Client: How does a nanobody grip a surface where greasy leucines sit among acidic side chains that need water or a polar partner? That is the problem posed by a helix and neighboring strand of a putative pterin-4-alpha-carbinolamine dehydratase from Neptunomonas.

The target sequence is: MSLEQKTCEACRADAPRVEGDALLHYLEQVSQWTLIDESTEAKISRVYTFADFATAWSFVDKVAALAEAEDHHPKLILEWGKVEVCWWTHKITGLHQNDFICAAKTDRIFAQSTDTES

The starting nanobody is: QVQLVESGGGSVQAGGSLRLSCAASGVTISTYNMGWFRQAPGKQREFVAAILSKSGGIYYADSVKGRFTITRDNAKNTMYLQMDSLKPEDTAVYYCNAYETVDDYGGESYWGQGTQVTVSS

Folding the sequences together gives this model.
Amino acid sequence: MSLEQKTCEACRADAPRVEGDALLHYLEQVSQWTLIDESTEAKISRVYTFADFATAWSFVDKVAALAEAEDHHPKLILEWGKVEVCWWTHKITGLHQNDFICAAKTDRIFAQSTDTES
Amino acid sequence: QVQLVESGGGSVQAGGSLRLSCAASGVTISTYNMGWFRQAPGKQREFVAAILSKSGGIYYADSVKGRFTITRDNAKNTMYLQMDSLKPEDTAVYYCNAYETVDDYGGESYWGQGTQVTVSS
Repeated sequence: MSLEQKTCEACRADAPRVEGDALLHYLEQVSQWTLIDESTEAKISRVYTFADFATAWSFVDKVAALAEAEDHHPKLILEWGKVEVCWWTHKITGLHQNDFICAAKTDRIFAQSTDTES
Repeated sequence: QVQLVESGGGSVQAGGSLRLSCAASGVTISTYNMGWFRQAPGKQREFVAAILSKSGGIYYADSVKGRFTITRDNAKNTMYLQMDSLKPEDTAVYYCNAYETVDDYGGESYWGQGTQVTVSS
């Protein structure tokens, strides 16, 4: 089962972080995402580009809906023609499998928006 | 049998450079996710850099971005870590890792023995 087909699980405060060699496992599956702040509070981030503010805003709405459905929420930065999406799990101060599941679903949302435009 | 052998470690003054090598045998590194990790005394092993097999994606820890460069030479079956502008906080044992995905949830790791890097101020 690929990441975008999974659902987020409740994360316990003592859940182990995705770190060490587990990073190599998950990063391959979300290869367009970058790893940031890994020495303090590891996060994954991707910047998506769009033709204008309205299409970027529409994408933000879809990602917000995903976040509500999965009960897991990202940092979103909306600018003219750009959205930065940043996933991490605050409860464990780092990365959980949920962050990679949500990153993969964010990529799917973006791919679907480009497939239906004409 | 998979074997990873690190080399190129040593002592250097701050601001200096070192090039680490990870020579692999029993595996073709182009088919593995390859990584560098390090462990300083009293600390947990931490991620340094990776080069992924399928995507070719390259990742760096924030603390080394712009200073370290990971490469691989598939003909020599060897991965490298070029370490420039070294700082005392880079002092650690550096480990090479080859990761093979087994299923959706995990895989197998192979580790080298490590090579010591010491950066004096």

Consultant: Every structure and binding outcome we discuss is computed, not measured. Numbering runs sequentially along each chain, without an antibody scheme.

Client: The first round is G35N in CDR1, where the glycine only grazes the target's L24. What happens?

Consultant: It is strongly disfavored by the calculation, and no reliable binding arrangement emerges. There may be no room for a side chain here, either against the target or within the nanobody.

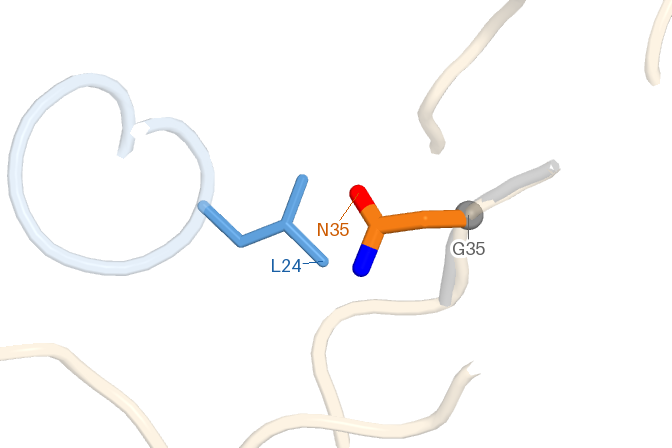
G35N is overlaid on the earlier pose near target L24, with the old residue gray, the new one orange and the target's residues blue. Dashes in these pictures mark polar contacts in a single prediction; the discussion ignores those that don't recur across predictions.

Client: What about D104G in CDR3? The aspartate rests against target M1 and hydrogen-bonds to its backbone, while its own backbone bonds to target H25.

Consultant: That scores below the starting design. Glycine makes no lasting target contact, although binder F37 gains one with target L24. Losing the side chain and loosening the loop could both contribute.

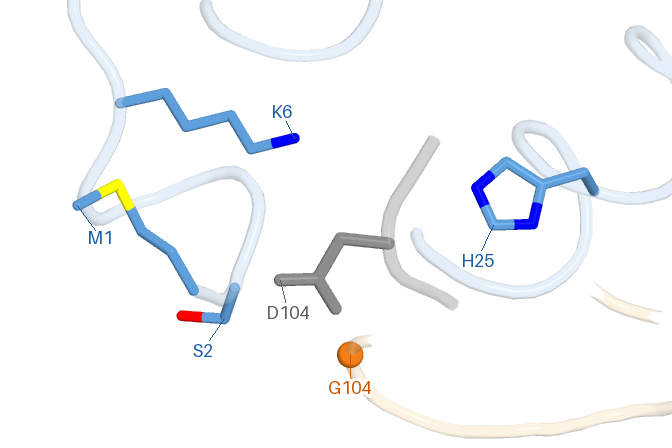
D104G is shown with target M1, S2, K6 and H25.

Client: Also in CDR3, S109 hydrogen-bonds to target D21. How does S109D fare?

Consultant: It is far less likely to bind, by the model, which cannot place it with confidence. The probable cause is that a hydroxyl able to donate a hydrogen bond to D21 becomes a carboxylate that repels it.

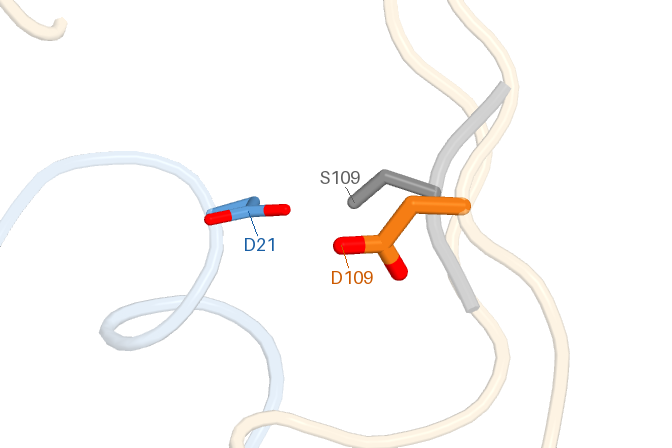
S109D is overlaid on the earlier pose beside target D21.

Client: And S55H in CDR2, where the serine just brushes target S31?

Consultant: The replacement is predicted to be neutral and is not kept. Histidine settles against S31, but binder N33 loses its bond to the backbone of target L24, and binder K54 loses contact with target E28. The gain and losses may cancel.

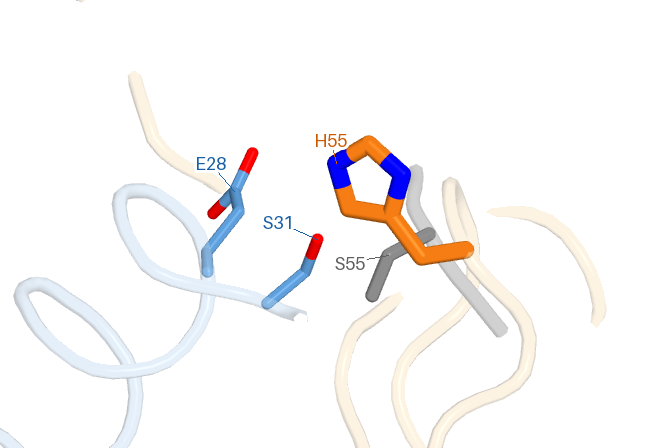
S55H is shown with target E28 and S31.

Client: Suppose the aspartate beside target M1 and H25 becomes methionine, D104M?

Consultant: It scores about level with the start, which remains the current lead. Methionine lies along target M1, S2, L3 and K6 and keeps the backbone bond to H25. Unlike glycine, it seems to compensate for the aspartate through nonpolar contact.

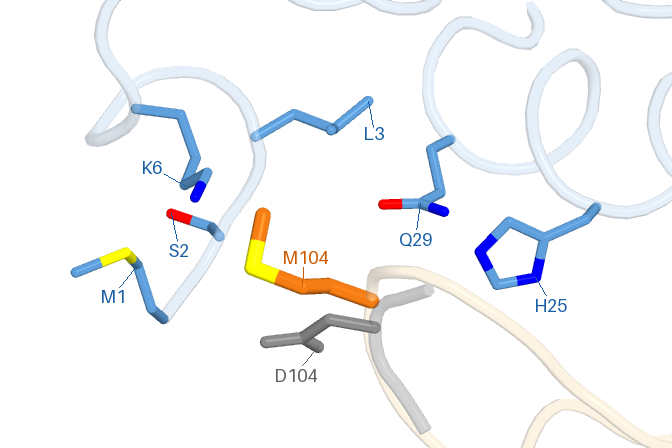
D104M is shown with target M1, S2, L3, K6, H25 and Q29.

Client: Y99 in CDR3 sits against target L24 and H25 and hydrogen-bonds to that histidine. What does Y99D do?

Consultant: It is predicted to be severely deleterious, leaving no dependable complex. Aspartate probably cannot fill the ring's space, and it brings negative charge toward an already acidic helix.

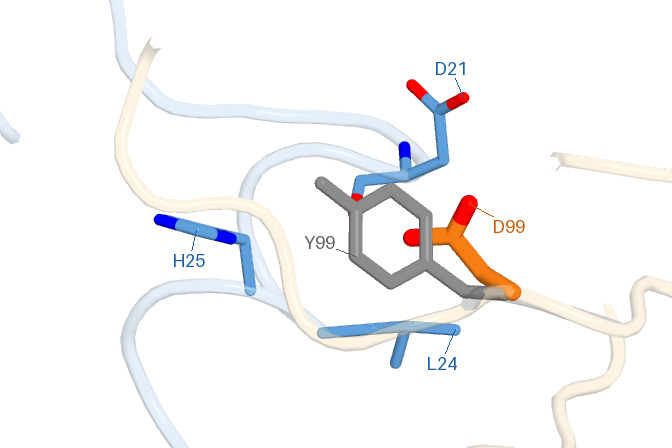
Y99D is overlaid on the earlier pose with target D21, L24 and H25.

Client: How about T101S, at a CDR3 threonine in faint contact with target H25?

Consultant: This is favored by the calculation and becomes the current lead. Serine hydrogen-bonds to target E28, binder F37 and L52 reach target L24, and binder D104 forms a salt bridge with target K6. In exchange, binder N33 and D104 lose their bonds to the target backbone, and Y99 leaves L24. Removing a methyl group may let the interface resettle.

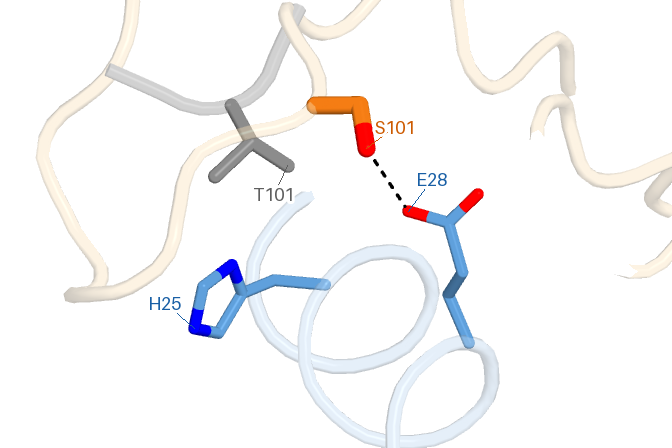
T101S is shown with target H25 and E28.

Client: With T101S carried forward, the next round is D103S. This CDR3 aspartate bonds through its backbone to target Q29.

Consultant: It scores far below the current lead, and its placement is uncertain. The contact does not explain that, since serine has the same backbone. Perhaps the aspartate helps shape the loop.

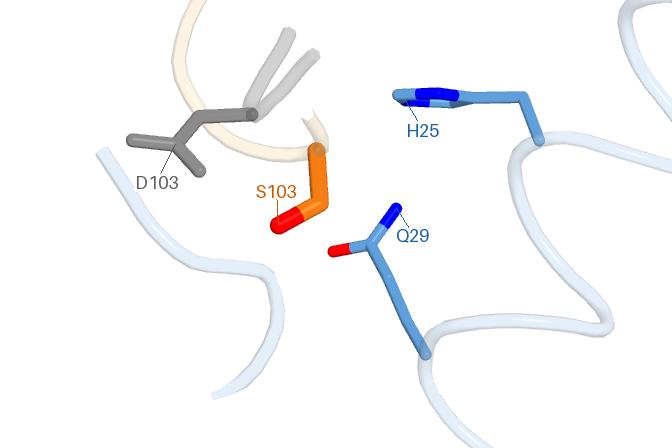
D103S is shown with target H25 and Q29.

Client: L52 in CDR2 spans target L24, L27 and E28. What comes of L52V?

Consultant: By the model, it is less likely to bind. Valine keeps L27 and E28 but loses L24, apparently being too short. Binder N33 gains packing against E28 and binder Y59 bonds to the L27 backbone, without making up the difference.

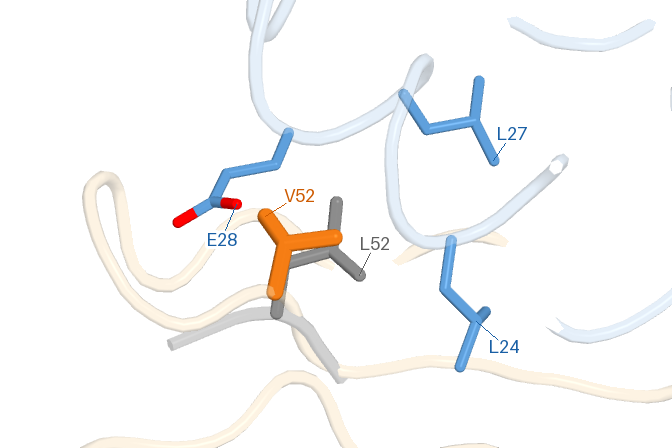
L52V is shown with target L24, L27 and E28.

Client: Its neighbor S53 makes a backbone hydrogen bond to target E28. What about S53K?

Consultant: The calculation strongly disfavors it and finds no convincing fit. Lysine could in principle pair with glutamate, but its length may crowd this turn of CDR2.

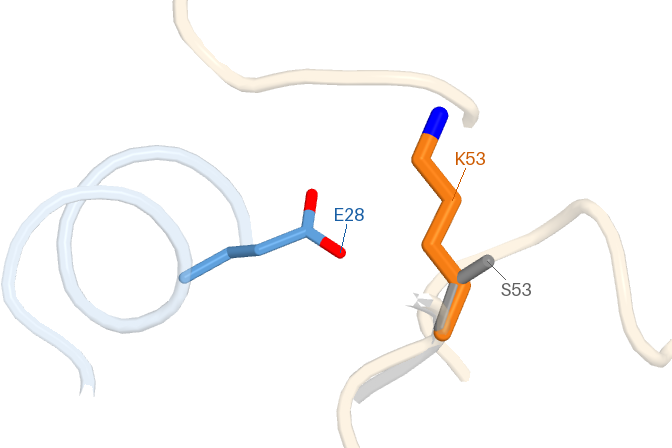
S53K is overlaid on the earlier pose beside target E28.

Client: Y105 in CDR3 covers target D21, A22 and H25, hydrogen-bonding to D21 and, through its backbone, to H25. How does Y105H do?

Consultant: It is predicted to be highly deleterious, with no trustworthy bound structure. The smaller ring probably cannot both cover the helix and reach D21.

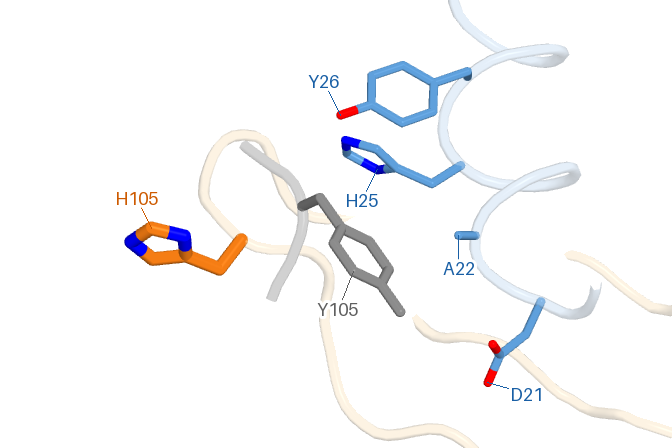
Y105H is shown with target D21, A22, H25 and Y26.

Client: And S109Y, at the serine that bonds to target D21?

Consultant: That scores far below the current lead, and the model settles on no clear arrangement. Tyrosine has a hydroxyl too, but holds it much farther out. Together with S109D, this suggests a need for a small, uncharged donor.

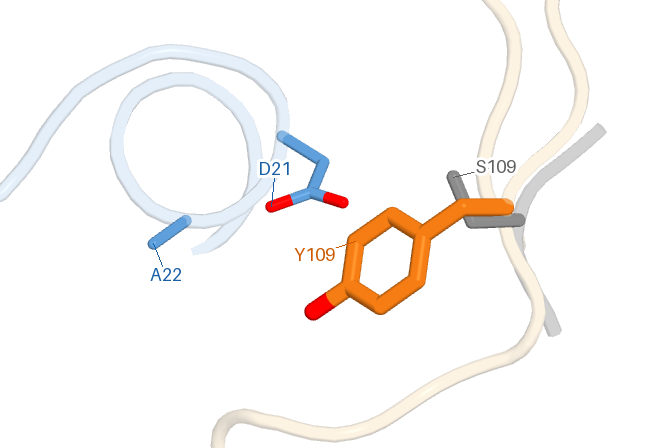
S109Y is shown with target D21 and A22.

Client: In the current lead, N33 of CDR1 touches target L24 and hydrogen-bonds to E28. What does N33H give?

Consultant: A design much less likely to bind, by the model. Histidine contacts both residues but makes no bond to E28. Its ring may cover the carboxylate without satisfying it.

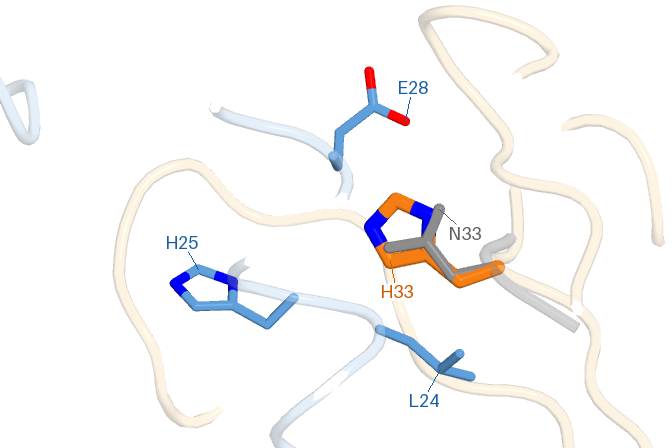
N33H is shown with target L24, H25 and E28.

Client: And N33S, at that same asparagine beside target L24 and E28?

Consultant: It scores above the current lead and takes its place. Serine keeps both the L24 contact and the E28 bond. Binder S53 adds a bond to E28, and binder D62 no longer sits close to the like charge of target D37. A smaller donor plausibly lets CDR2 close around the glutamate.

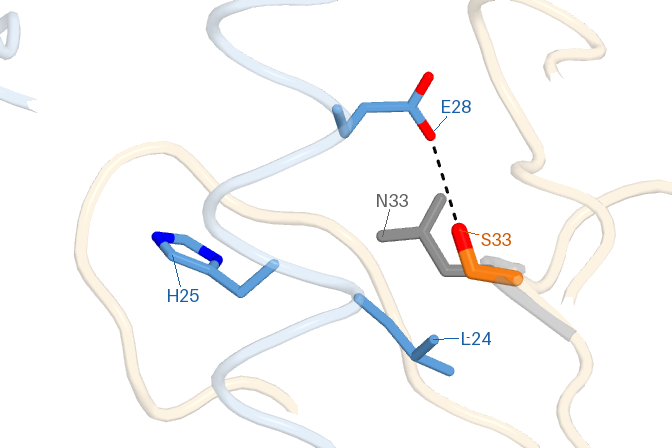
N33S is shown with target L24, H25 and E28.

Client: Now carrying N33S and T101S, what about Y105F, at the tyrosine on target D21, A22 and H25?

Consultant: It is disfavored by the calculation. Phenylalanine holds no stable target contact, and the salt bridge to target K6 disappears, though binder Y99, S101 and D104 find other contacts. Only the hydroxyl is removed, so its bond to D21 probably anchors the ring.

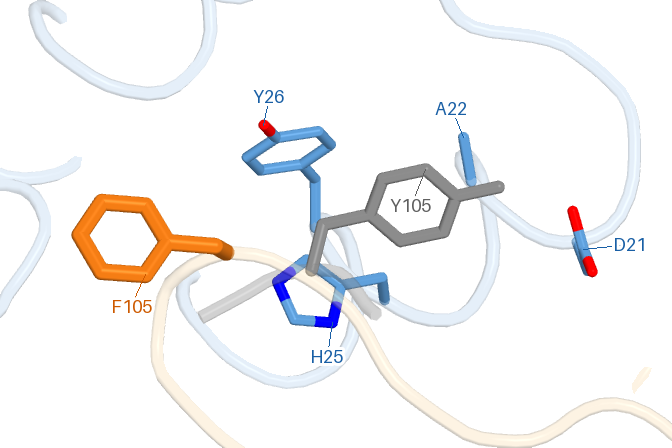
Y105F is shown with target D21, A22, H25 and Y26.

Client: Y59 in CDR2 lies across target L27 on the helix and L35 on the strand. How does Y59T fare?

Consultant: It is predicted to be deleterious. Threonine only skims target L27, W33 and T34. Binder D62 loses some contacts with target D37 and E38, while binder Y99 regains target L24. The large ring likely serves to bridge the two leucines.

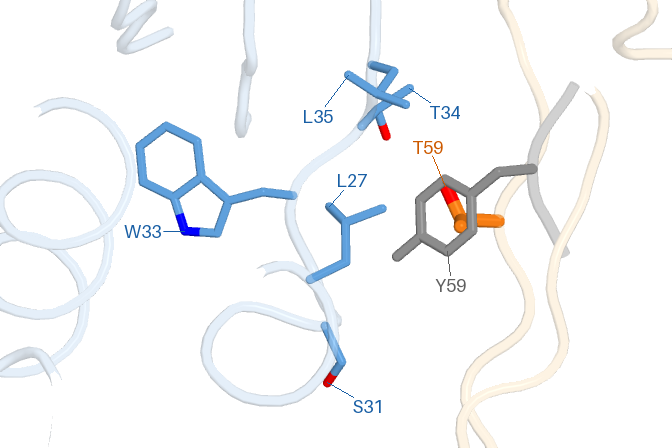
Y59T is shown with target L27, S31, W33, T34 and L35.

Client: Binder S101 has only a glancing contact with target E28 in the current lead. What about S101R?

Consultant: The calculation disfavors it heavily. Arginine lies against target H25 and Q29 without pairing with E28. Binder Y99 and D104 gain contacts, but framework F37 leaves target L24 and D62 loses part of its hold on the strand. The bulk may shift the whole nanobody.

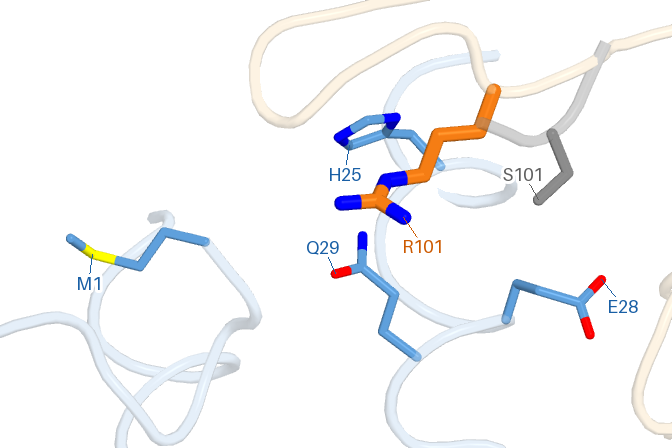
S101R is shown with target M1, H25, E28 and Q29.

Client: And S101F, at the same serine near target E28?

Consultant: It scores below the current lead. The ring also meets target H25 and Q29, and other CDR3 residues gain contacts, but binder S33 and F37 lose target L24 and the salt bridge to K6 breaks. Since serine outscores threonine, arginine and phenylalanine, small size seems to matter here.

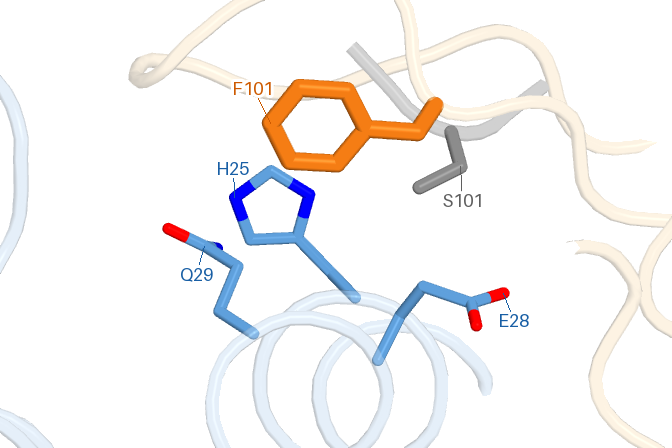
S101F is shown with target H25, E28 and Q29.

Client: What does Y105W do, replacing the tyrosine that bonds to target D21 and covers A22 and H25?

Consultant: The model makes it less likely to bind. Tryptophan merely brushes target K6 and H25, although binder Y99 regains target L24. The larger ring presumably cannot put a donor where tyrosine does.

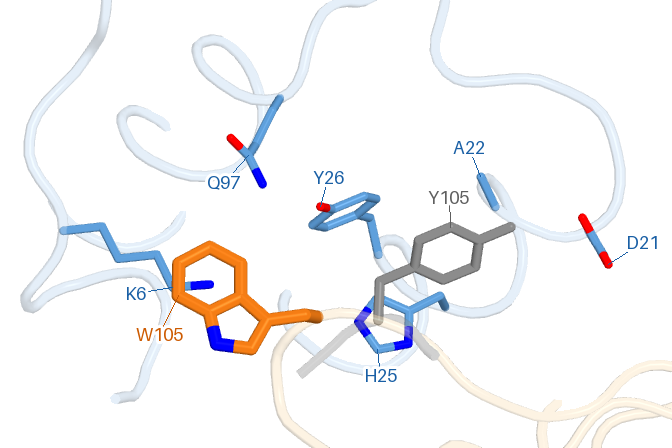
Y105W is shown with target K6, D21, A22, H25, Y26 and Q97.

Client: Which design comes out best overall?

Consultant: The one carrying T101S and N33S. It scores far above the start, and its interface is predicted with confidence.

Its sequence is: QVQLVESGGGSVQAGGSLRLSCAASGVTISTYSMGWFRQAPGKQREFVAAILSKSGGIYYADSVKGRFTITRDNAKNTMYLQMDSLKPEDTAVYYCNAYESVDDYGGESYWGQGTQVTVSS

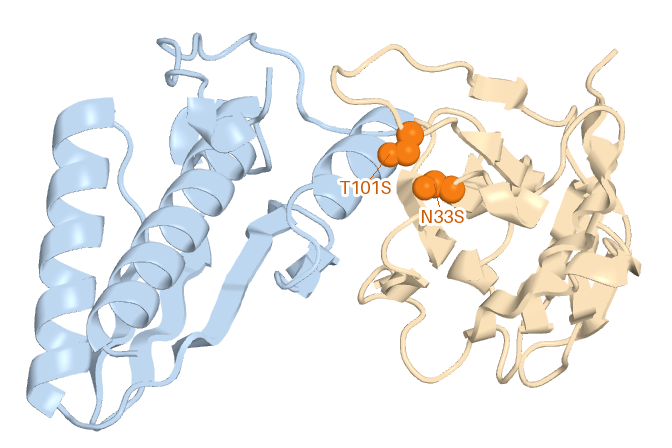
The final complex shows the target in pale blue and the binder in pale orange, with the N33S and T101S side chains as orange spheres.

Client: So what does this target want from a binder?

Consultant: The predictions favor uncharged hydrogen-bond donors around the helix's acids: binder S33, S53 and S55 for target E28, and binder Y105 and S109 for target D21. They favor large nonpolar surfaces over the target's leucines, supplied by binder L52 and Y59, and tyrosine at binder position 99 against target H25. Framework F37 and F47 also cover leucines and D62 bonds to the strand's backbone, though no replacement tests those three. In CDR3, serine is preferred at 101 and aspartate at 103, while 104 accepts aspartate or, in the starting design, methionine.

The calculations argue against added bulk at binder positions 33, 35, 53, 101 and 109, new acids at 99 and 109, shorter side chains at 52, 59 and 104, and other rings at 105. Even positive charges near target E28 are disfavored where tried, so the predicted preference is for small, well-placed hydroxyls beside intact hydrophobic contacts.